A phenylalanine at the end of a helix stands out on this site of an SIS domain protein from Bacilli, where loops from both chains of an antibody Fv close around it.

Target sequence: MIFLQRTTEPFYQSKIKEAVDLLKDKELILFIGEGSSNVMALYGALYFSSIFNMALHIEDPTNHPVDFLSSSLSDKVCIVALSVNGETPEIIHYISHLNFSKSSVLSITNSSKSTVAQLSDVNIPYYITREVKNTADITSQLPALYTIEYLAKAVGNQLKKD

Starting Fv: VH: EVQLEESGPELVRPGTSVKISCKASGYDFTDFFIGWVKQRPGHGFEWIGDIDIFYGITTNNEKFRGKAILTADTSSSTAYMQLSSLTSEDSAVYFCARYSVVTPDMEYWGQGTSVTVSS VL: DIVLTQAAFSNPVTLGASASISCRSSKSLKRGQRKEGLYWYLQKPGQSPQLLIYQVSNRASGAPDRFSGSGSGTDFTLRISRVEAEDVGVYYCAQALRRPFTFGGGTKLEIK

Predicted structure:
């Protein structure tokens, strides 16, 4: 649909390149999300684990496992935050603790203007029409899924060349 | 409208503890962090730590680990800092400040609590 | 820890003149696409600090428009274009690149 056309645009591809440059030197990739984005985070961790030595899912971001921030590994950690609207309180609070550490934050959101995006070292926005039904946000997760897979392949290709 | 009111001055003896309160009003207490800052003549400002009120999660400056314990009571919209094992180096003015989860732009400050540790 | 360095005193200024206060960071405050976390505070005698400038160049609400901030990386400047008597106090820069958050030593503004 309209999203697939946008993946060919220079802006989307430039954000992918920025994310690859951020991720290529990392040793630990931690995926976080809430609700349906939690499922996307699990998928991302599993998909990336074929490419990175360590790609893990933080199942409950409200249980803030931040002990790595005091370790020598902290500058080799990147959090990949998934939030469609980019205003998920649990995600914002989690990355706010990381945001002022040596660890990096990459976000995949609908809009670059969201709080999660603004807290991130790199943000990949995918810009689709938001859908809400009976107070539930049912905006499609397909752009996040595509971005996860595309990014993983792009980083994997970069690591092979290096 | 946004106000942070700290507890009054404290004169205490070495080796004891003191608990400073910071009562918030004029906003939703759980939407922001409360940070704590120490000011002494000749030492400027030192950031002690902050507390995420929504989750009750604290982050302390390493210099104050074991010295300062940060807590909050959402039912009274009050944040607390307990200083333990007091020495003369703990004599200072202590400020609470509110900042957002997005940026630590301390726009609102308490009036400061003077703590004097005397033998 | 990130060290912020300020001169302890500004040159005394005449009312209505311009003043500049410098802040140097021991490390660059640039980080990805994030806005640089450099802040300016004024503390008047006997008062709590007052936020003047956030994220290098944005005036806080309530800060007079004669205050402006500039700089990038390691070097930052607060400028006061028409100094008034009420501007007397100590000016602190502060960083929020990473915890622990740190403050400059403060620069005292004096009026001749």
């Amino acid at each position: 649909m309209i999203f697939l056309q946008r993946t060919t645009e220079p802006f989307y591809q430039s954000k992918i390149k920025e994310a690859v440059d951020l991720l290529k030197d990392k040793e630990l990739i931690l995926f976080i999300g809430e609700g349906s984005s939690n499922v996307m985070a699990l998928y991302g961790a599993l998909y990336f684990s074929s490419i990175f030595n360590m790609a893990l899912h933080i199942e409950d971001p409200t249980n803030h496992p931040v002990d790595f921030l005091s370790s020598s590994l902290s500058d080799k950690v990147c959090i990949v935050a998934l939030s469609v609207n980019g205003e998920t309180p649990e995600i914002i609070h989690y990355i706010s603790h990381l945001n002022f550490s040596k660890s990096s934050v990459l976000s995949i959101t609908n809009s670059s203007k969201s709080t999660v995006a603004q807290l991130s070292d790199v943000n990949i926005p995918y810009y689709i029409t938001r859908e809400v039904k009976n107070t539930a946000d049912i905006t499609s997760q397909l752009p996040a899924l595509y971005t996860i897979e595309y990014l993983a392949k792009a980083v994997g290709n970069q690591l092979k060349k290096d | 409208e946004v106000q942070l009111e700290e507890s009054g001055p404290e004169l205490v003896r070495p080796g004891t503890s003191v608990k400073i309160s910071c009562k918030a009003s004029g906003y939703d207490f759980t939407d922001f962090f409360i940070g704590w800052v120490k000011q002494r003549p000749g030492h400027g400002f030192e950031w002690i730590g902050d507390i995420d009120i929504f989750y009750g999660i604290t982050t302390n400056n390493e210099k104050f680990r074991g010295k300062a314990i940060l807590t909050a009571d959402t039912s009274s919209s009050t944040a607390y800092m307990q200083l333990s094992s007091l020495t003369s180096e703990d004599s200072a003015v202590y400020f609470c400040a509110r900042y957002s989860v997005v940026t630590p732009d301390m726009e609102y400050w308490g009036q400061g609590t003077s703590v004097t540790v005397s033998s | 820890d990130i060290v912020l360095t300020q001169a302890a005193f500004s040159n005394p200024v005449t009312l209505g003149a311009s003043a500049s206060i410098s802040c140097r960071s021991s490390k660059s405050l640039k980080r990805g696409q994030r806005k640089e976390g450099l802040y300016w505070y004024l503390q008047k005698p006997g008062q709590s600090p007052q936020l003047l400038i956030y994220q290098v160049s944005n005036r806080a609400s309530g800060a007079p428009d004669r205050f402006s901030g500039s700089g990038s990386g390691t070097d930052f400047t607060l400028r006061i274009s028409r100094v008034e008597a009420e501007d007397v106090g100590v000016y602190y820069c502060a960083q929020a690149l990473r915890r622990p958050f740190t403050f400059g030593g403060g620069t005292k503004l004096e009026i001749k």

All structures and effects here come from computed predictions, with nothing measured in a lab. Binder residues are marked HC (heavy chain) or LC (light chain), and unmarked residues are the target's. Numbering runs sequentially along each chain.

Initially, the heavy chain's CDR-H2 loop lies against His93 and His97, CDR-H3 and CDR-L3 meet at Phe100, and CDR-L1 reaches toward Asp121.

What does HC p.Asp52Asn do in round 1? The original aspartate hydrogen-bonds to His93 and His97 and rests against the latter.

Prediction: Binding is expected to stay about the same, and the replacement is dropped. The asparagine bonds to the His93 backbone instead, while HC Phe54 and HC Tyr55 gain contacts with Glu90, perhaps offsetting the lost bonds.

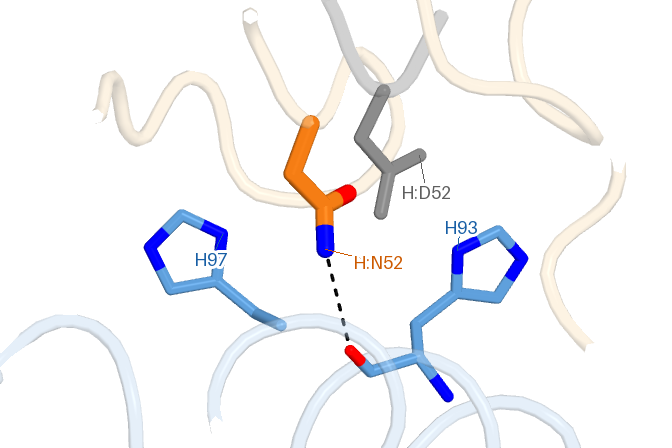
HC p.Asp52Asn beside His93 and His97, with the old side chain gray, the new one orange and target residues blue. Each close-up shows one of several predicted models, with close polar atoms joined by dashes; the discussion ignores those that don't recur across predictions.

How does LC p.Gln33Ile + p.Arg34Met + p.Leu97Met fare in round 2? LC Gln33 hydrogen-bonds to Lys15 and the backbones of Ala117, Asp121 and Asn123. LC Arg34 bonds to Asn99 and lies along Leu119 to Asp121, while LC Leu97 only grazes Asn99 and Phe100.

Prediction: This variant is predicted to bind far more weakly, so the starting design stands. It cannot be placed reliably on the target. Stripping CDR-L1 of hydrogen-bonding side chains is a plausible cause, though no single replacement can be blamed.

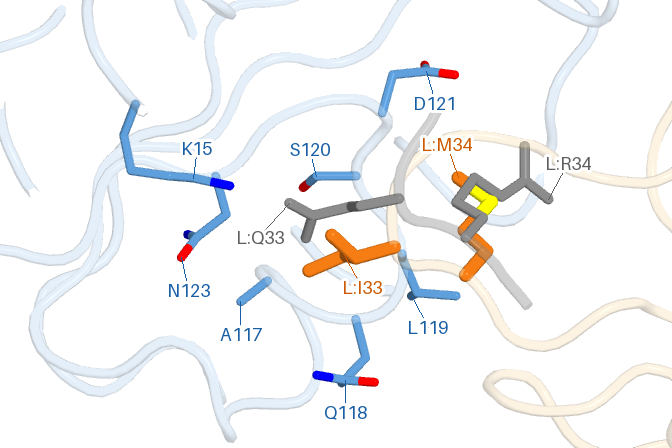
LC p.Gln33Ile + p.Arg34Met, with Lys15, Ala117 to Asp121, and Asn123.

What follows from HC p.Thr59Ser in round 3, where the threonine makes only slight contact with His97?

Prediction: Modelled binding is essentially unchanged, and threonine stays. The serine hydrogen-bonds to His97, but a new bond need not help, possibly because it replaces one with water.

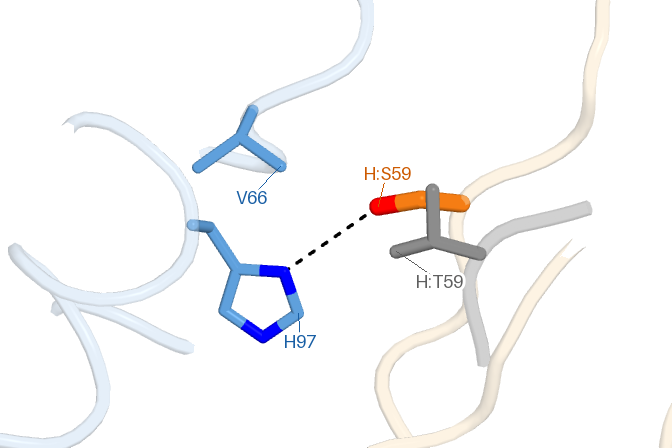
HC p.Thr59Ser near Val66 and His97.

HC Ile57 rests against His97. What happens when round 4 shortens it with HC p.Ile57Val?

Prediction: The variant is predicted to bind about as well and is not kept. Valine still reaches His97, suggesting that isoleucine's extra carbon adds little.

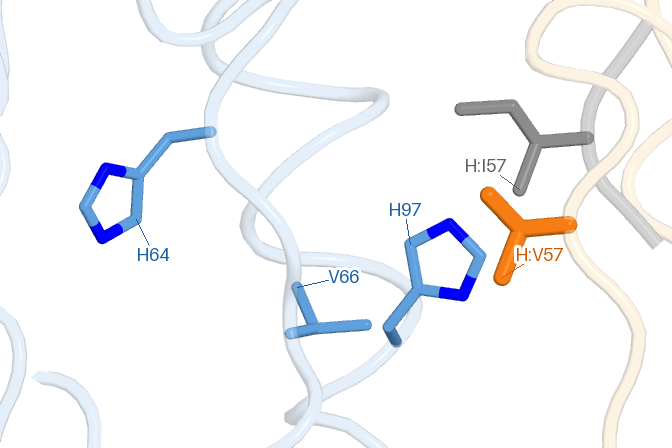
HC p.Ile57Val with His64, Val66 and His97.

What is the effect of LC p.Gly32Leu in round 5, at a glycine that just brushes Asp121?

Prediction: No real change in binding is computed, so glycine remains. Leucine settles against Asp121, and neighbouring LC Gln33 trades a bond to the Asn123 backbone for one to that of Ser120. The loop seems to accommodate the bulk without profiting.

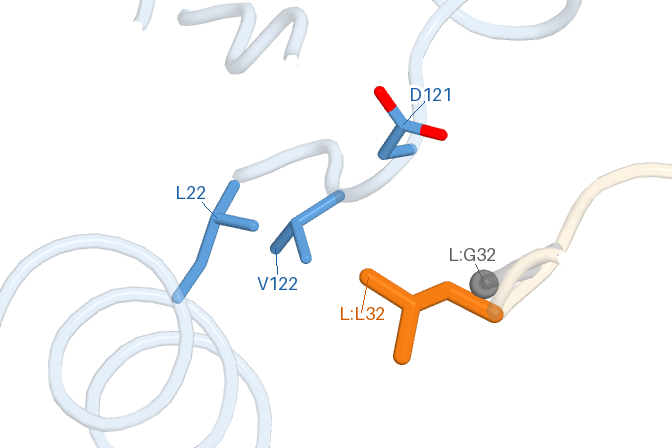
LC p.Gly32Leu with Leu22, Asp121 and Val122.

In CDR-H3, HC Pro104 sits against Phe100. How does HC p.Pro104His affect binding in round 6?

Prediction: The Fv is predicted to bind more tightly and becomes the best design so far. Histidine keeps the Phe100 contact, adds one with Asn99 and hydrogen-bonds to Ser96. Its ring probably suits this spot by offering both a flat face and polar nitrogens. Elsewhere, the HC Asp31 backbone gains a bond to His93.

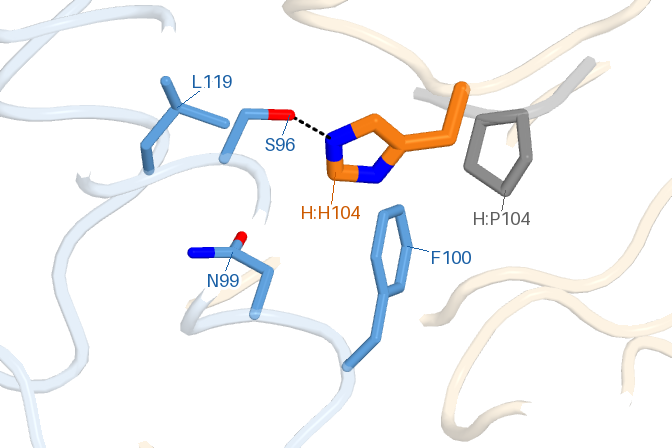
HC p.Pro104His among Ser96, Asn99, Phe100 and Leu119.

What comes of HC p.Tyr55Gln + LC p.Arg34Ser + LC p.Arg99Leu in round 7? HC Tyr55 touches Pro61, Thr62, His93 and Tyr94 and bonds to the Glu90 backbone. LC Arg34 bonds to Asn99 and now forms a salt bridge with Asp121, while LC Arg99 leans on Phe100.

Prediction: Far worse binding is predicted, and the set is discarded. No dependable bound arrangement emerges. Losing an aromatic ring and long, charged side chains may undermine several parts of the interface together, but their shares cannot be separated.

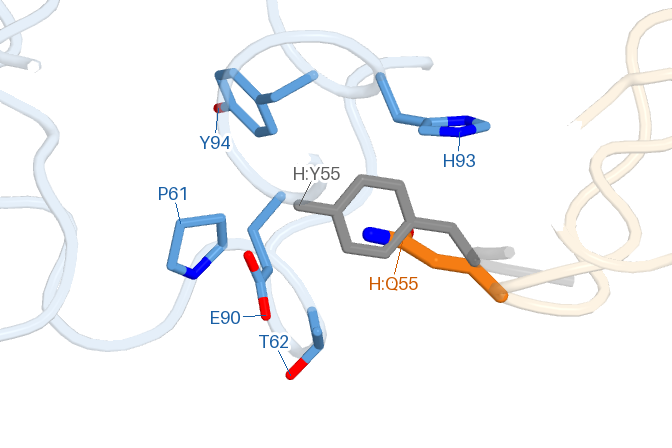
HC p.Tyr55Gln laid onto the earlier design's pose, with Pro61, Thr62, Glu90, His93 and Tyr94.

What does HC p.Asp52Asn do in round 8, with HC His104 present? The aspartate still bonds to His93 and His97.

Prediction: Here the variant is predicted to bind better, and asparagine is carried forward. It keeps a hydrogen bond to His97, and HC Phe33 gains contact with Ser96. The negative charge appears dispensable. Since the same replacement made no difference in round 1, its value seems to depend on HC His104, perhaps through a small shift in seating.

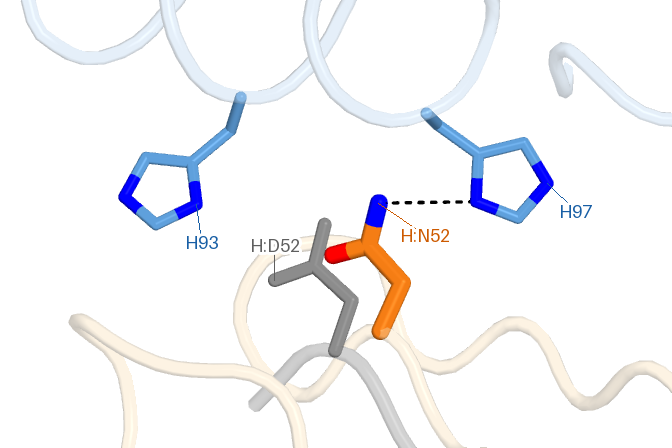
HC p.Asp52Asn with His93 and His97.

HC Asp31, in CDR-H1, has only a light contact with His93. Where does HC p.Asp31Ser lead in round 9?

Prediction: Computed binding is level with the best design so far, which is retained. Serine likewise skims His93. The bond seen here in round 6 uses the binder's backbone, which may explain why the side chain matters little.

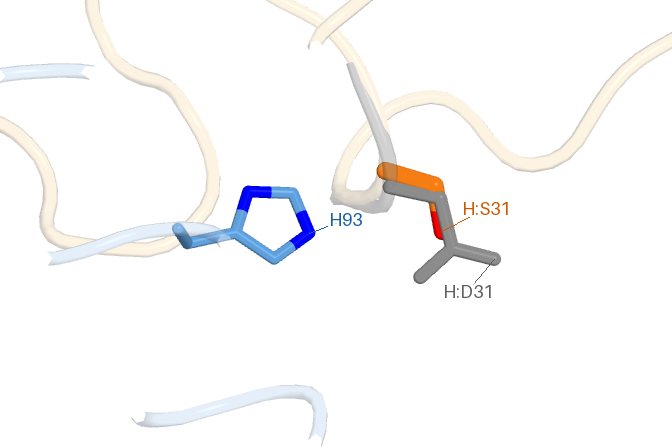
HC p.Asp31Ser next to His93.

How does round 10 turn out, when HC p.Phe33Tyr adds a hydroxyl to a ring lying against Ser96 and His97?

Prediction: The tyrosine version is predicted to bind more weakly, so phenylalanine stays. Tyrosine hydrogen-bonds to Ser96 and the His97 backbone and touches Phe100. These contacts do not explain the loss, although burying a hydroxyl can cost more than its bonds repay.

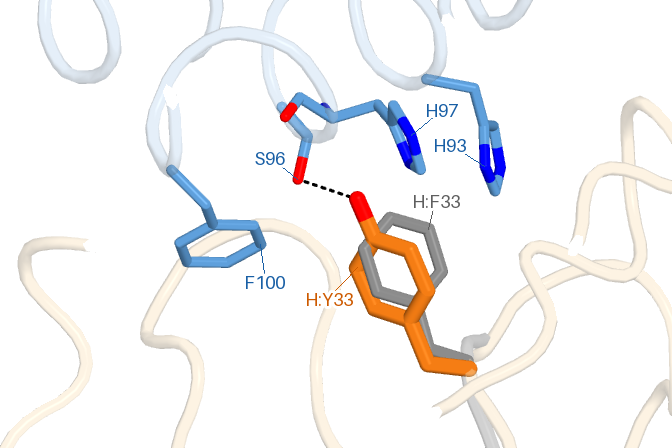
HC p.Phe33Tyr with His93, Ser96, His97 and Phe100.

What does round 11 yield with HC p.Asn52Leu + HC p.Ile57Tyr + LC p.Leu97His? HC Asn52 bonds to His97, HC Ile57 contacts Val66 and His97, and LC Leu97 sits at the fringe of Asn99 and Phe100.

Prediction: The combination is predicted to bind more tightly, and all three replacements are kept. HC Leu52 fits against His93 and His97. HC Tyr57 retains the isoleucine's contacts, reaches Tyr94 and bonds to the Pro61 backbone, while LC His97 remains peripheral. Fuller packing by CDR-H2 is a likely reason, but none of the three is tested alone.

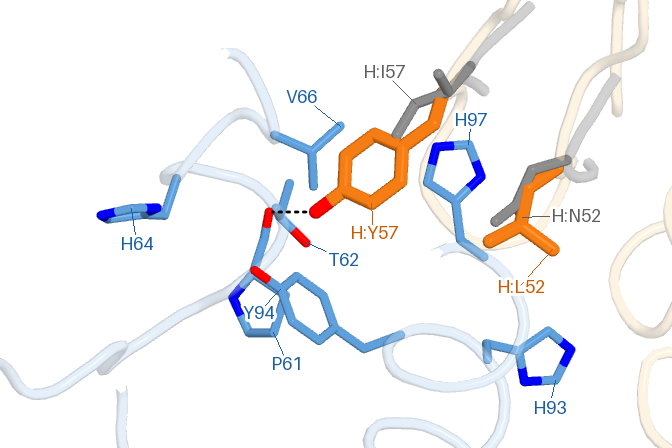
HC p.Asn52Leu + p.Ile57Tyr, with target residues including Pro61, Val66, His93, Tyr94 and His97.

LC Gln33 bonds to Lys15 and the backbones of Ala117 and Asp121. What results from LC p.Gln33Tyr in round 12?

Prediction: With tyrosine, the Fv is predicted to bind worse, and glutamine is retained. The hydrogen bonds vanish, and the ring hardly reaches Lys15 and Glu18. A slim, flexible amide probably fits where a rigid ring cannot.

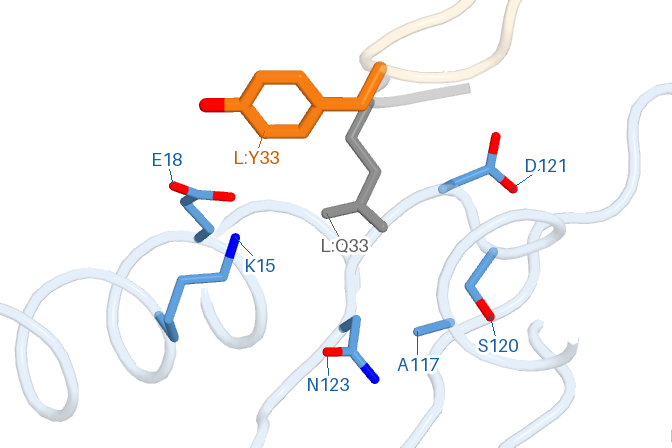
LC p.Gln33Tyr with Lys15, Glu18, Ala117, Ser120, Asp121 and Asn123.

How does the interface respond to HC p.Leu52Tyr in round 13, where leucine lies against His93 and His97?

Prediction: The variant is predicted to bind far more weakly, so leucine stays. Tyrosine touches the same histidines, but HC Asp31 loses its bond to His93, HC Phe33 leaves Ser96 and HC Phe54 leaves Glu90. Despite some gains elsewhere, the large ring appears to displace its neighbours from a space that accommodates aspartate, asparagine or leucine.

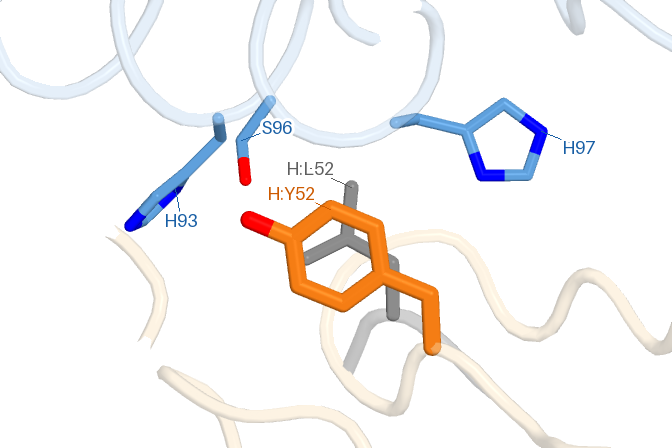
HC p.Leu52Tyr beside His93, Ser96 and His97.

What happens in round 14 when HC p.Tyr57Phe removes a hydroxyl? The tyrosine bonds to the Pro61 backbone and contacts Val66, Tyr94 and His97.

Prediction: The two versions are predicted to bind about equally, and tyrosine remains. Phenylalanine loses the hydrogen bond but preserves the other contacts, implying that the ring matters more than its hydroxyl.

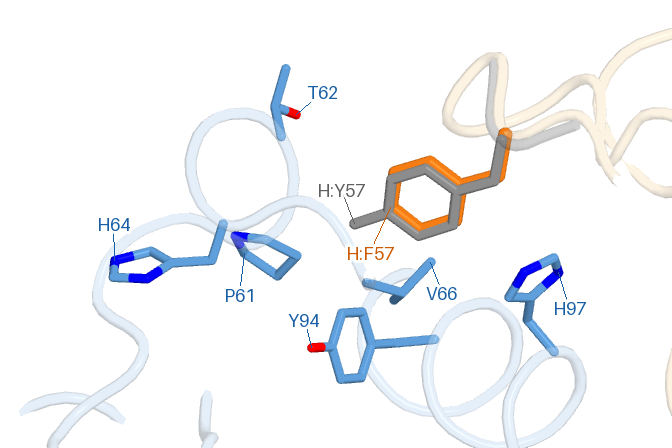
HC p.Tyr57Phe with Pro61, Thr62, His64, Val66, Tyr94 and His97.

The best design overall comes from round 11 and is predicted to bind far better than the start, with a confidently modelled interface. It carries HC p.Asp52Leu + HC p.Ile57Tyr + HC p.Pro104His + LC p.Leu97His.

Final Fv: VH: EVQLEESGPELVRPGTSVKISCKASGYDFTDFFIGWVKQRPGHGFEWIGDILIFYGYTTNNEKFRGKAILTADTSSSTAYMQLSSLTSEDSAVYFCARYSVVTHDMEYWGQGTSVTVSS VL: DIVLTQAAFSNPVTLGASASISCRSSKSLKRGQRKEGLYWYLQKPGQSPQLLIYQVSNRASGAPDRFSGSGSGTDFTLRISRVEAEDVGVYYCAQAHRRPFTFGGGTKLEIK

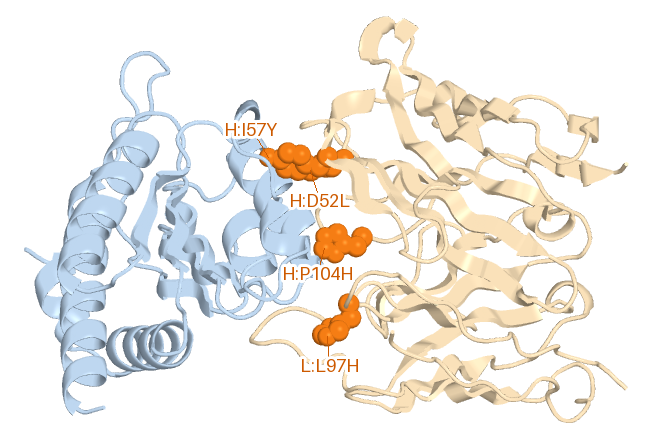
The final complex, with the target pale blue, the binder pale orange and side chains that differ from the start as orange spheres.

For this target, the predictions favor close packing along the helix from Glu90 to Phe100, with polar anchoring around Asp121. Facing His93 and His97, they favor a medium-sized, uncharged residue at HC 52, surrounded in the best design by HC Phe33, HC Phe54, HC Tyr55 and either tyrosine or phenylalanine at HC 57. Histidine is preferred to proline at HC 104, where it spans Ser96, Asn99 and Phe100, while LC Arg99 and LC Phe101 also enclose Phe100. On the polar side, LC Arg31 and LC Arg34 supply salt bridges to Asp121, and LC Gln33 bonds to Lys15 and nearby target backbone.

The predictions argue against tyrosine at HC 52, HC 33 or LC 33, and against combined replacements that strip CDR-L1 of its long polar side chains. Extra hydrogen bonds alone are a poor guide to predicted binding, so check first that a side chain fits its space and preserves its neighbours' contacts.